Scientist: The target is a nucleotidyltransferase domain-containing protein from the PVC group.

Its sequence is: MIMRQVQQYVDRLADQFHPERVILFGSMAEGRATADSDVDLMVVMAGAQNGADRALEIRRRIPRSFPLDLIVKTPGEVRRGVQDRDGFICSVLERGKVLYEKRR

The starting minibinder is: QVAEILKKINLKDFSDEDIIDIFTDLFIYVTEKAYKKLKSIEELKKYASEVMKELQEAFKKYFKSVREKLAKRLKRKYRDALSYGRLSLKRRKQ

This is the structural model for those sequences.
Amino acid sequence: MIMRQVQQYVDRLADQFHPERVILFGSMAEGRATADSDVDLMVVMAGAQNGADRALEIRRRIPRSFPLDLIVKTPGEVRRGVQDRDGFICSVLERGKVLYEKRR
Amino acid sequence: QVAEILKKINLKDFSDEDIIDIFTDLFIYVTEKAYKKLKSIEELKKYASEVMKELQEAFKKYFKSVREKLAKRLKRKYRDALSYGRLSLKRRKQ
Repeated sequence: MIMRQVQQYVDRLADQFHPERVILFGSMAEGRATADSDVDLMVVMAGAQNGADRALEIRRRIPRSFPLDLIVKTPGEVRRGVQDRDGFICSVLERGKVLYEKRR
Repeated sequence: QVAEILKKINLKDFSDEDIIDIFTDLFIYVTEKAYKKLKSIEELKKYASEVMKELQEAFKKYFKSVREKLAKRLKRKYRDALSYGRLSLKRRKQ
């Protein structure tokens, strides 16, 4: 049930913001979720704005129905994180579940 | 630093629950930037604890139940931040 709500949220996000990818990470993606767990989403999308400002824009446009963490990264930031072996970026890519990916 | 970021954000359009989420986002954002320059886990523990205190102080004007929800969320994200910090240090040595 909660995953249907999460997928619906991600679908609305994709329709309005056209991200490259949206990746579920954290306890829910890793099968460790409890009743108190939040939903952790990394949104990969292009833009000149910093990720915190983009996350606020998404939150204003698409109301959440569950506790939600939104981390927005550009494709360049993700590539750089992989190149630099960043523990956060690599963990999301290795253990996350892709809920949306843009078609070409 | 957190206080300066919060001054730039117009929070009046958001519910208390959304603001908990936004403060949690800020914790993650700020601590993530530290991973690139991190020299030890002890340094991260100190820095993340300071960020958590700043966020809770900025959140002091909210009702007790809302403040408790934020505190629970930040505690979980603190543990996550330490895990990510350890991975970042380990990967940098390889």

Every structure and binding effect we discuss is a computational prediction, not a measurement.

Binder E32, in helix 2, forms a salt bridge with target K73 and rests against F88, near the like-charged D86. What happens to binding when the binder carries E32→S?

Colleague: Predicted binding deteriorates sharply, and no reliable bound arrangement emerges. Serine is short and uncharged, so it probably gives up both the lysine pairing and the contact with the aromatic ring. The starting design remains the current lead.

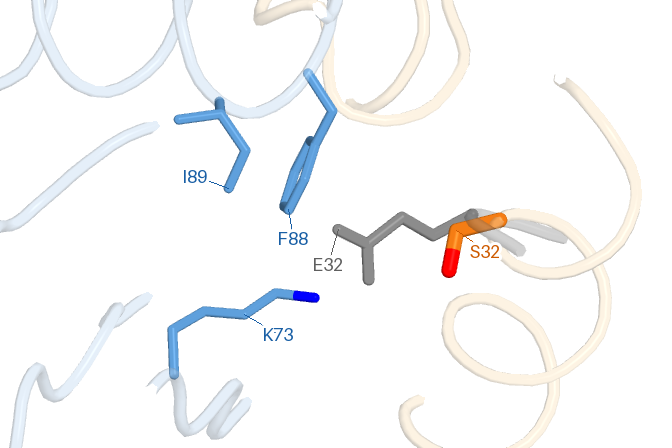
E32→S is overlaid on the earlier design's pose near target K73 and F88, with the old side chain gray, the new one orange and target residues blue. In every panel, a dashed line is a polar contact in that particular model; the text follows the consensus of the predictions, so the two can differ.

Scientist: Binder D25, also in helix 2, pairs with target R59, touches L70 and hydrogen-bonds to its backbone, close to the acidic D69. Tell me whether D25→E leaves binding better or worse than in the current lead.

Colleague: Far worse, by prediction, and the binder's placement becomes uncertain. The charge is unchanged, which suggests that reach matters: an extra methylene may push the carboxylate out of position between the arginine and the backbone.

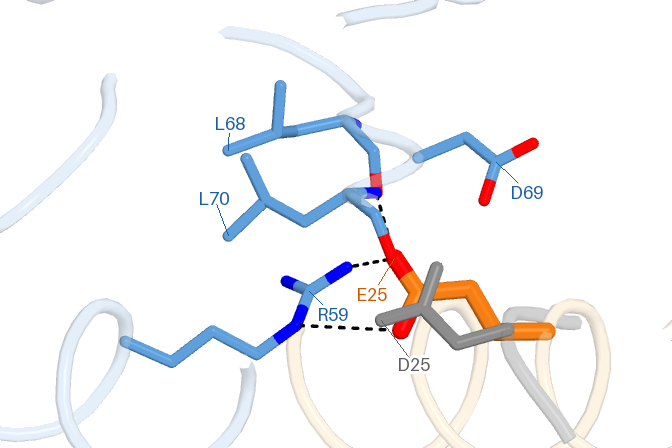
D25→E is shown with target R59, D69 and L70.

Scientist: In helix 4, binder R76 hydrogen-bonds to the backbone of target D36. Is the binder improved by R76→W?

Colleague: It appears not; predicted binding worsens. Tryptophan makes no lasting contact with the target. A flexible, positive side chain probably suits this acidic loop better than a bulky neutral ring.

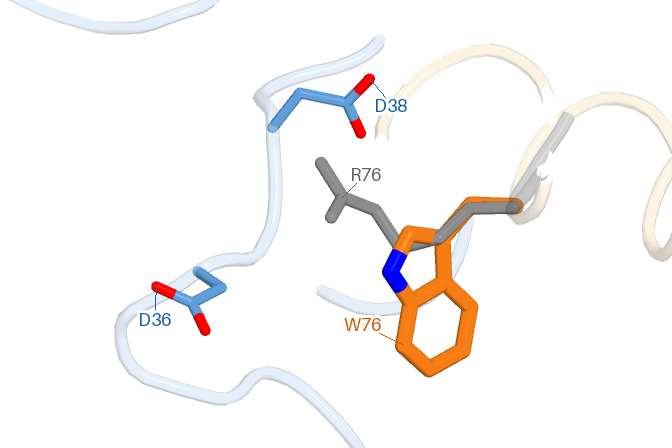
R76→W is shown with target D36 and D38.

Scientist: Further along that helix, binder S88 hydrogen-bonds to the backbone of target G87. Does S88→H weaken the interaction?

Colleague: No, the modelled interaction is essentially unaffected. Histidine keeps that bond and touches target D86, which also gains packing and a hydrogen bond from binder Y35. The added contacts bring no evident benefit, so serine stays.

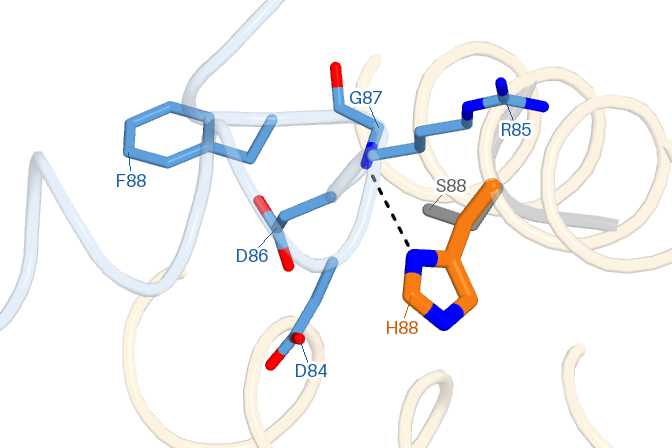
S88→H is shown with target D86, G87 and F88.

Scientist: Binder D18, in helix 2, forms a salt bridge with target R64. What happens to binding with D18→W?

Colleague: Binding is expected to deteriorate. Tryptophan lies against target R59 and R60, while binder F14 and I22 lose their packing on R59. Some contacts appear elsewhere, but they seem not to repay the lost salt bridge and the disturbed neighbors.

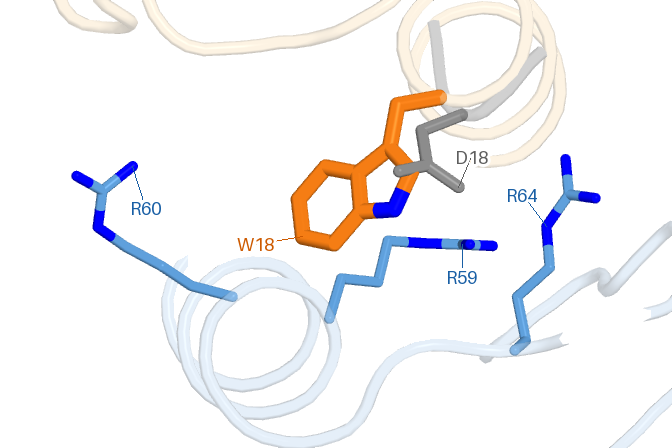
D18→W is shown with target R59, R60 and R64.

Scientist: Binder K77, in helix 4, makes salt bridges with target D38, D40 and D69. Does K77→Y leave binding better or worse than in the current lead?

Colleague: Much worse in the prediction, which finds no dependable docking position. Lysine's positive tip probably offsets the clustered negative charge of those aspartates, and a large neutral tyrosine cannot do that.

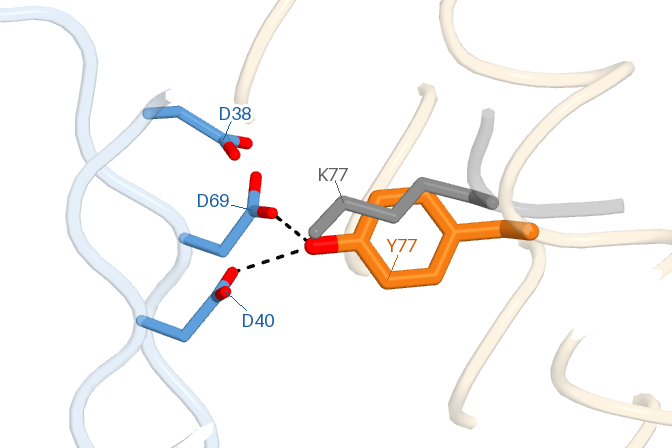
K77→Y is shown with target D38, D40 and D69.

Scientist: Binder D21, in helix 2, forms salt bridges with target R59 and R64, sits against R64 and L68, and hydrogen-bonds to the L68 backbone. Is the binder improved by D21→Q?

Colleague: It appears not; computed binding worsens greatly. Glutamine keeps the backbone bond and touches target R59 and L68, but the salt bridges disappear, and binder F14 loses contact with R59. A neutral amide seems a poor replacement for an acid between these arginines.

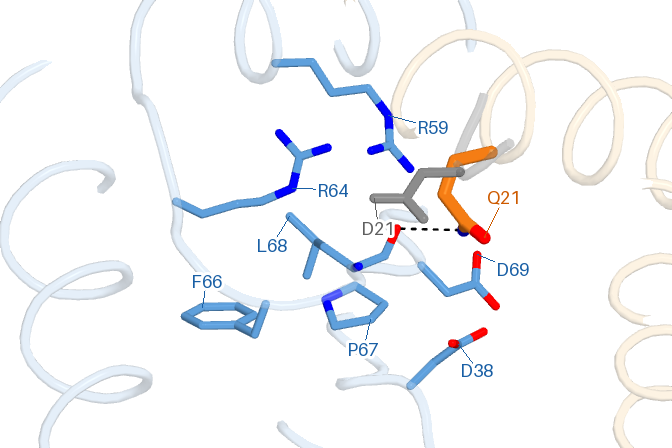
D21→Q is shown with target R59, R64 and L68.

Scientist: Back to binder D18 and its pairing with target R64. Does D18→K weaken the interaction?

Colleague: Yes, it weakens the predicted interaction severely. Lysine hydrogen-bonds to the backbone of target R59, but the salt bridge goes, and binder D21 loses its hold on target L68. As with tryptophan, removing the acid probably hurts, and placing a positive charge among arginines may add to the cost.

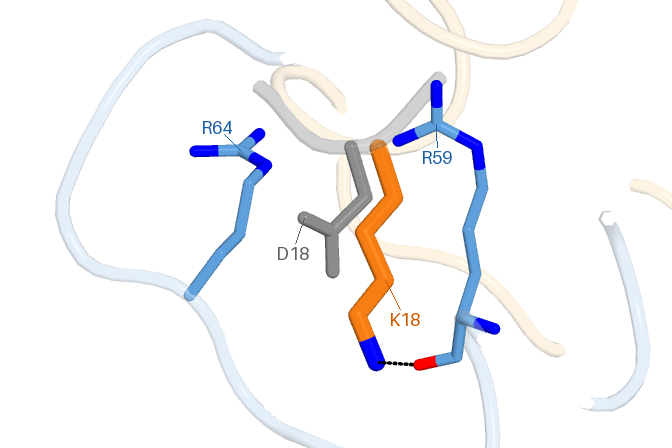
D18→K is shown with target R59 and R64.

Scientist: Binder L87, in helix 4, only grazes target G87, S91 and R95. What happens to binding with L87→F?

Colleague: Modelled binding deteriorates badly, leaving no trustworthy picture of the complex. The rigid ring may be too bulky beside this target helix, though leucine's faint contacts don't explain so large an effect.

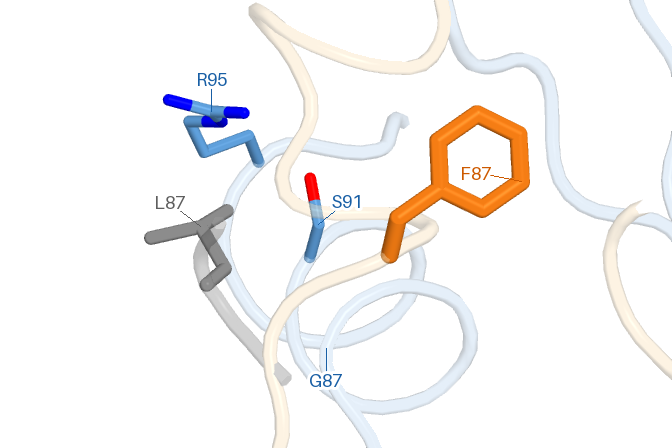
L87→F is overlaid on the earlier design's pose near target G87, S91 and R95.

Scientist: Binder Y29, in helix 2, has no consistent contact with the target. Tell me whether Y29→Q leaves binding better or worse than in the current lead.

Colleague: Better, according to the prediction. Glutamine settles against target A52, and binder D21 gains packing against target R59. That second contact also appears in designs that fare worse, so the likelier reason is that the slimmer, flexible side chain fits where tyrosine does not. The Y29→Q design becomes the current lead.

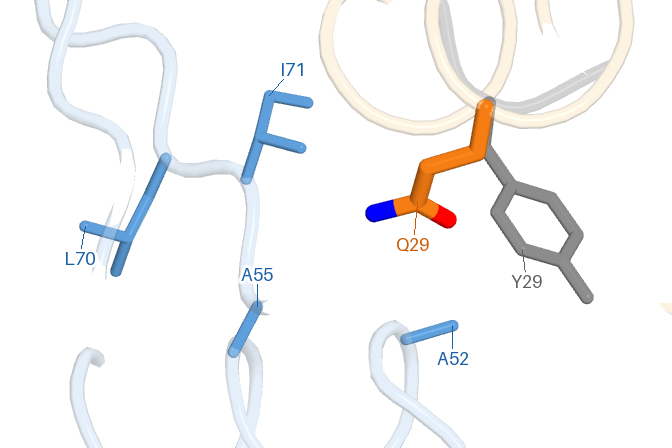
Y29→Q is shown with target A52, A55, L70 and I71.

Scientist: In this lead, binder K77 still pairs with target D38, D40 and D69. Is the binder improved by K77→E?

Colleague: It appears not; predicted binding worsens drastically. Glutamate puts a negative charge beside those aspartates, and binder D21 now also lies near target D69. Repulsion is the likely cause. Together with the tyrosine result, this points to a need for positive charge here.

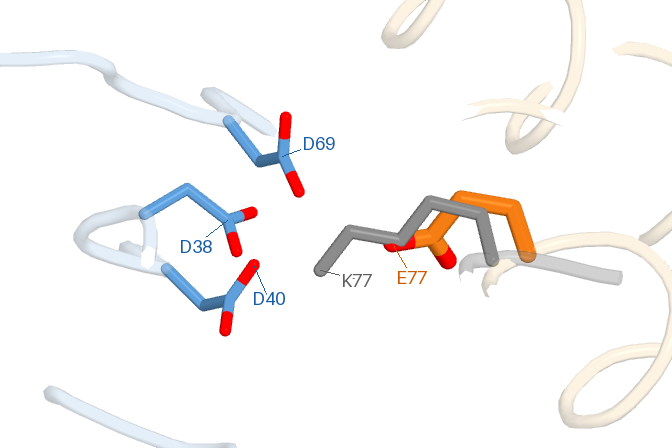
K77→E is shown with target D38, D40 and D69.

Scientist: Binder I22, in helix 2, nestles against target L56 and R59. Does I22→L weaken the interaction?

Colleague: Yes, the computed interaction weakens. Leucine only brushes those residues. Despite gains elsewhere, binder I9, F14 and D25 lose packing against target L56, R59 and L70, respectively. Both side chains are hydrophobic and equal in size, so isoleucine's branching near the backbone probably provides the fit.

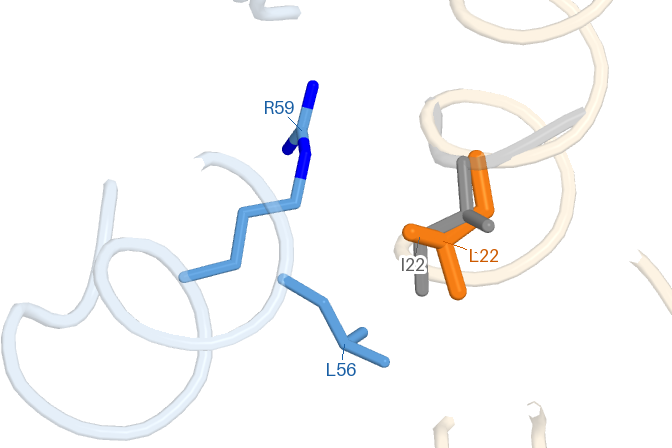
I22→L is shown with target L56 and R59.

Scientist: Return to binder D21, which links target R59, R64 and the L68 backbone. What happens to binding with D21→N?

Colleague: Binding is predicted to deteriorate steeply. Asparagine makes only glancing contact with target R59, R64, P67 and L68, and the backbone of binder E17 loses its hydrogen bond to target R64. Asparagine is nearly aspartate's size, so this strengthens the inference from glutamine that the charge matters.

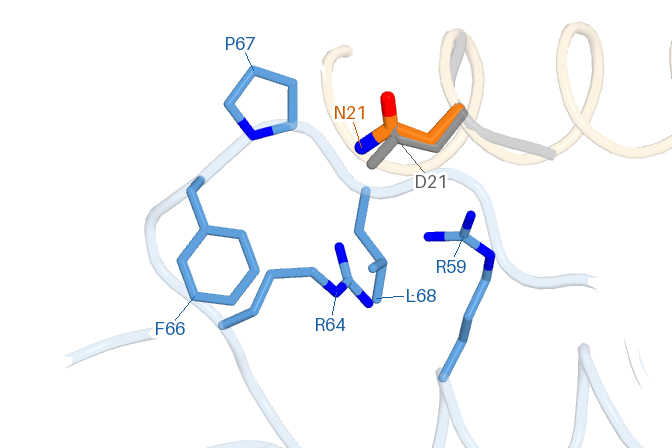
D21→N is shown with target R59, R64, P67 and L68.

Scientist: Binder I9 sits in a loop and leans on target L56. Is binding better or worse than in the current lead with I9→V?

Colleague: Neither; predicted binding looks about equal. Valine still reaches target L56, so isoleucine's extra carbon seems dispensable. The substitution is not carried forward.

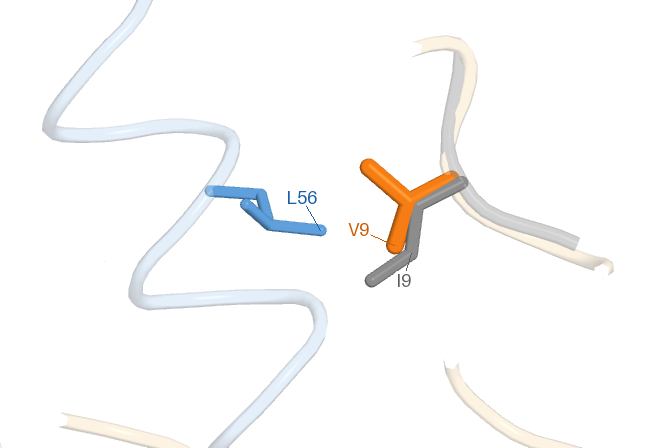
I9→V is shown with target L56.

Scientist: Binder K36, in helix 2, has a salt bridge to target D84 in the current lead. Is the binder improved by K36→Y?

Colleague: It appears not; modelled binding hardly changes. Tyrosine just skims target D84, while binder Y35 gains contact with target D86 and the backbone of binder Q94 hydrogen-bonds to target R85. Either the salt bridge contributes little or these gains offset its loss. Lysine stays.

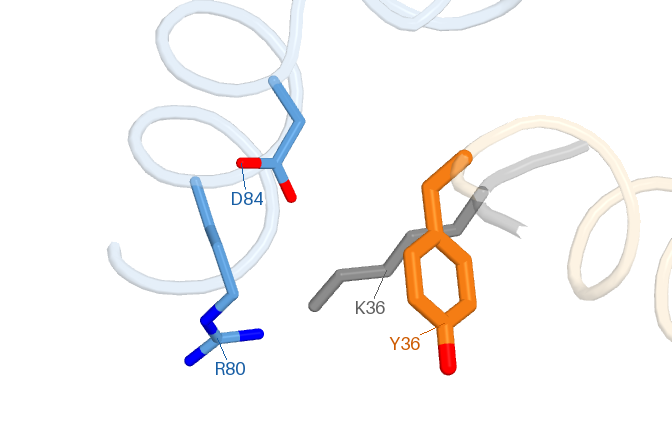
K36→Y is shown with target R80 and D84.

Scientist: Binder I28, in helix 2, lies against D69 and I71 on a target strand. Does I28→V weaken the interaction?

Colleague: Yes, it is expected to weaken. Valine keeps contact with target I71 but loses D69, and binder Y84 comes away from target G87. A new salt bridge from binder D13 to target R60 apparently does not compensate. Valine is probably too short to cover this stretch of strand.

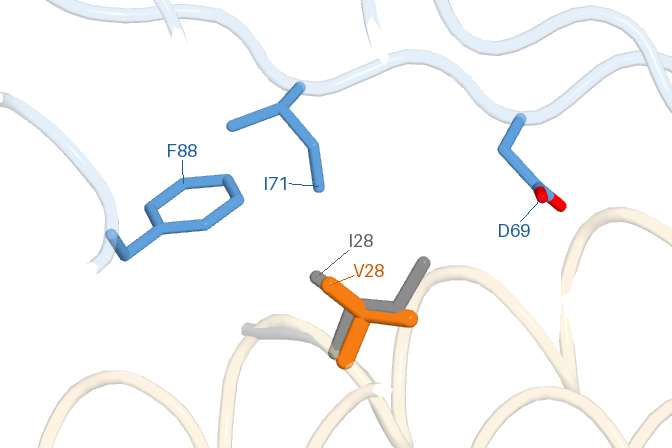
I28→V is shown with target D69, I71 and F88.

Scientist: Staying with binder I28 against target D69 and I71, tell me whether I28→L leaves binding better or worse than in the current lead.

Colleague: Worse, as computed, although leucine touches both residues. Binder Y84 again loses target G87, and binder R73 sits near the like-charged target R64, while binder R76 gains a salt bridge to target D38. Taken with valine, this suggests that both isoleucine's length and its shape help seat the binder.

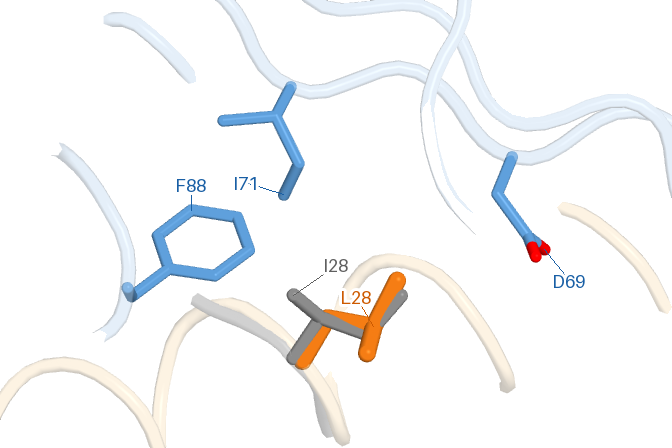
I28→L is shown with target D69, I71 and F88.

Scientist: In the current lead, binder L87 makes only faint contact with target G87 and S91. Does L87→E leave binding better or worse?

Colleague: Better, the prediction says. Glutamate rests against target G87 and forms a salt bridge with target R95, and binder R76 gains one with target D38. These attractions seem to outweigh the like charges now close together, binder E87 near target E94 and binder R91 near target R95. Unlike phenylalanine, glutamate offers the arginine a flexible, oppositely charged partner. This design, which also keeps Y29→Q, becomes the current lead.

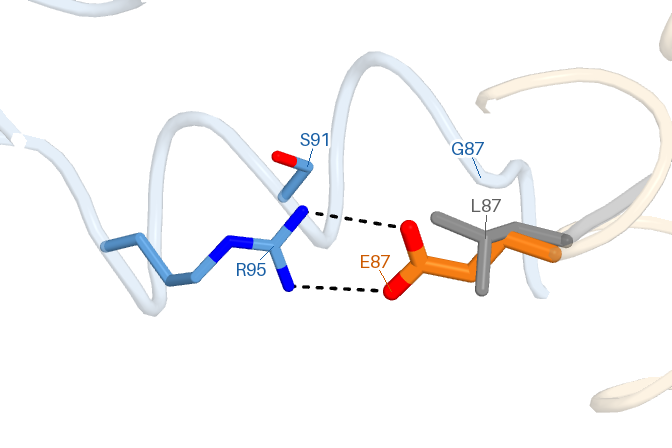
L87→E is shown with target G87, S91 and R95.

Scientist: Binder V51, in helix 3, makes no sustained contact with the target. Is the binder improved by V51→T?

Colleague: It appears not; predicted binding stays about level. Threonine doesn't engage the target either, and a similarly sized side chain away from the interface probably changes little. Valine stays.

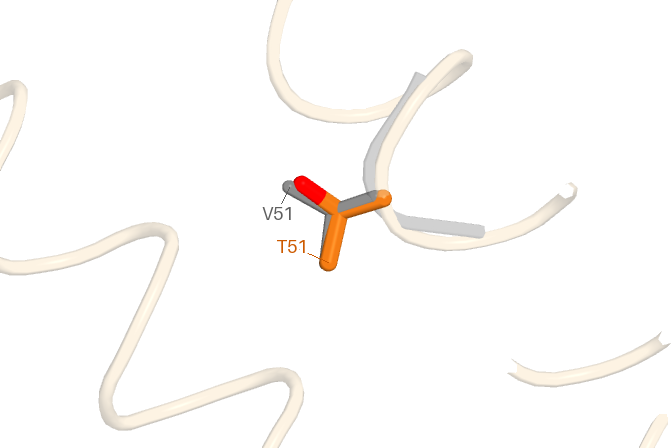
V51→T is shown with no target residue close enough to draw.

Scientist: Which design is best overall?

Colleague: The one carrying Y29→Q + L87→E. It is predicted to bind better than the starting design, and its interface is modelled with confidence.

Its sequence is: QVAEILKKINLKDFSDEDIIDIFTDLFIQVTEKAYKKLKSIEELKKYASEVMKELQEAFKKYFKSVREKLAKRLKRKYRDALSYGRESLKRRKQ

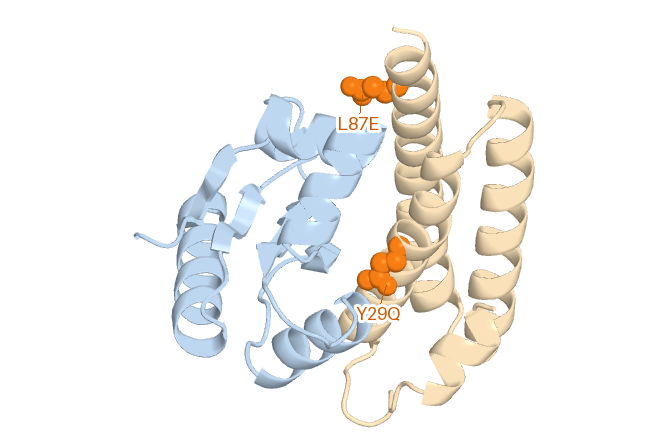
The whole final complex is shown with the target pale blue, the binder pale orange and the side chains from Y29→Q + L87→E as orange spheres.

Scientist: What does this target want from a binder?

Colleague: The predictions favor matching its charges patch by patch, mainly from binder helices 2 and 4. On helix 2, that means aspartates at 18, 21 and 25 facing the target's R59 and R64 patch, with 21 and 25 also bonding to the target backbone, and glutamate at 32 reaching target K73 and F88. On helix 4, they favor lysine at 77 for target D38, D40 and D69, arginine at 76 for the loop carrying target D36, and glutamate at 87 for target R95.

They also favor closely fitted shapes: isoleucine at binder 22 against target L56 and R59, isoleucine at 28 against target D69 and I71, and glutamine at 29 beside target A52. Binder F14, Y35, R73, Y84 and R91 contribute modelled contacts too, but no substitution tests them. Binder positions 9, 36, 51 and 88 each tolerate the replacement tried.

The predictions argue against neutralizing or reversing the key charges, and against aromatic rings at binder 18, 76, 77 or 87. Even conservative changes call for care where the fit is close, since D25→E, I22→L, I28→V and I28→L all preserve the chemistry yet lower predicted binding.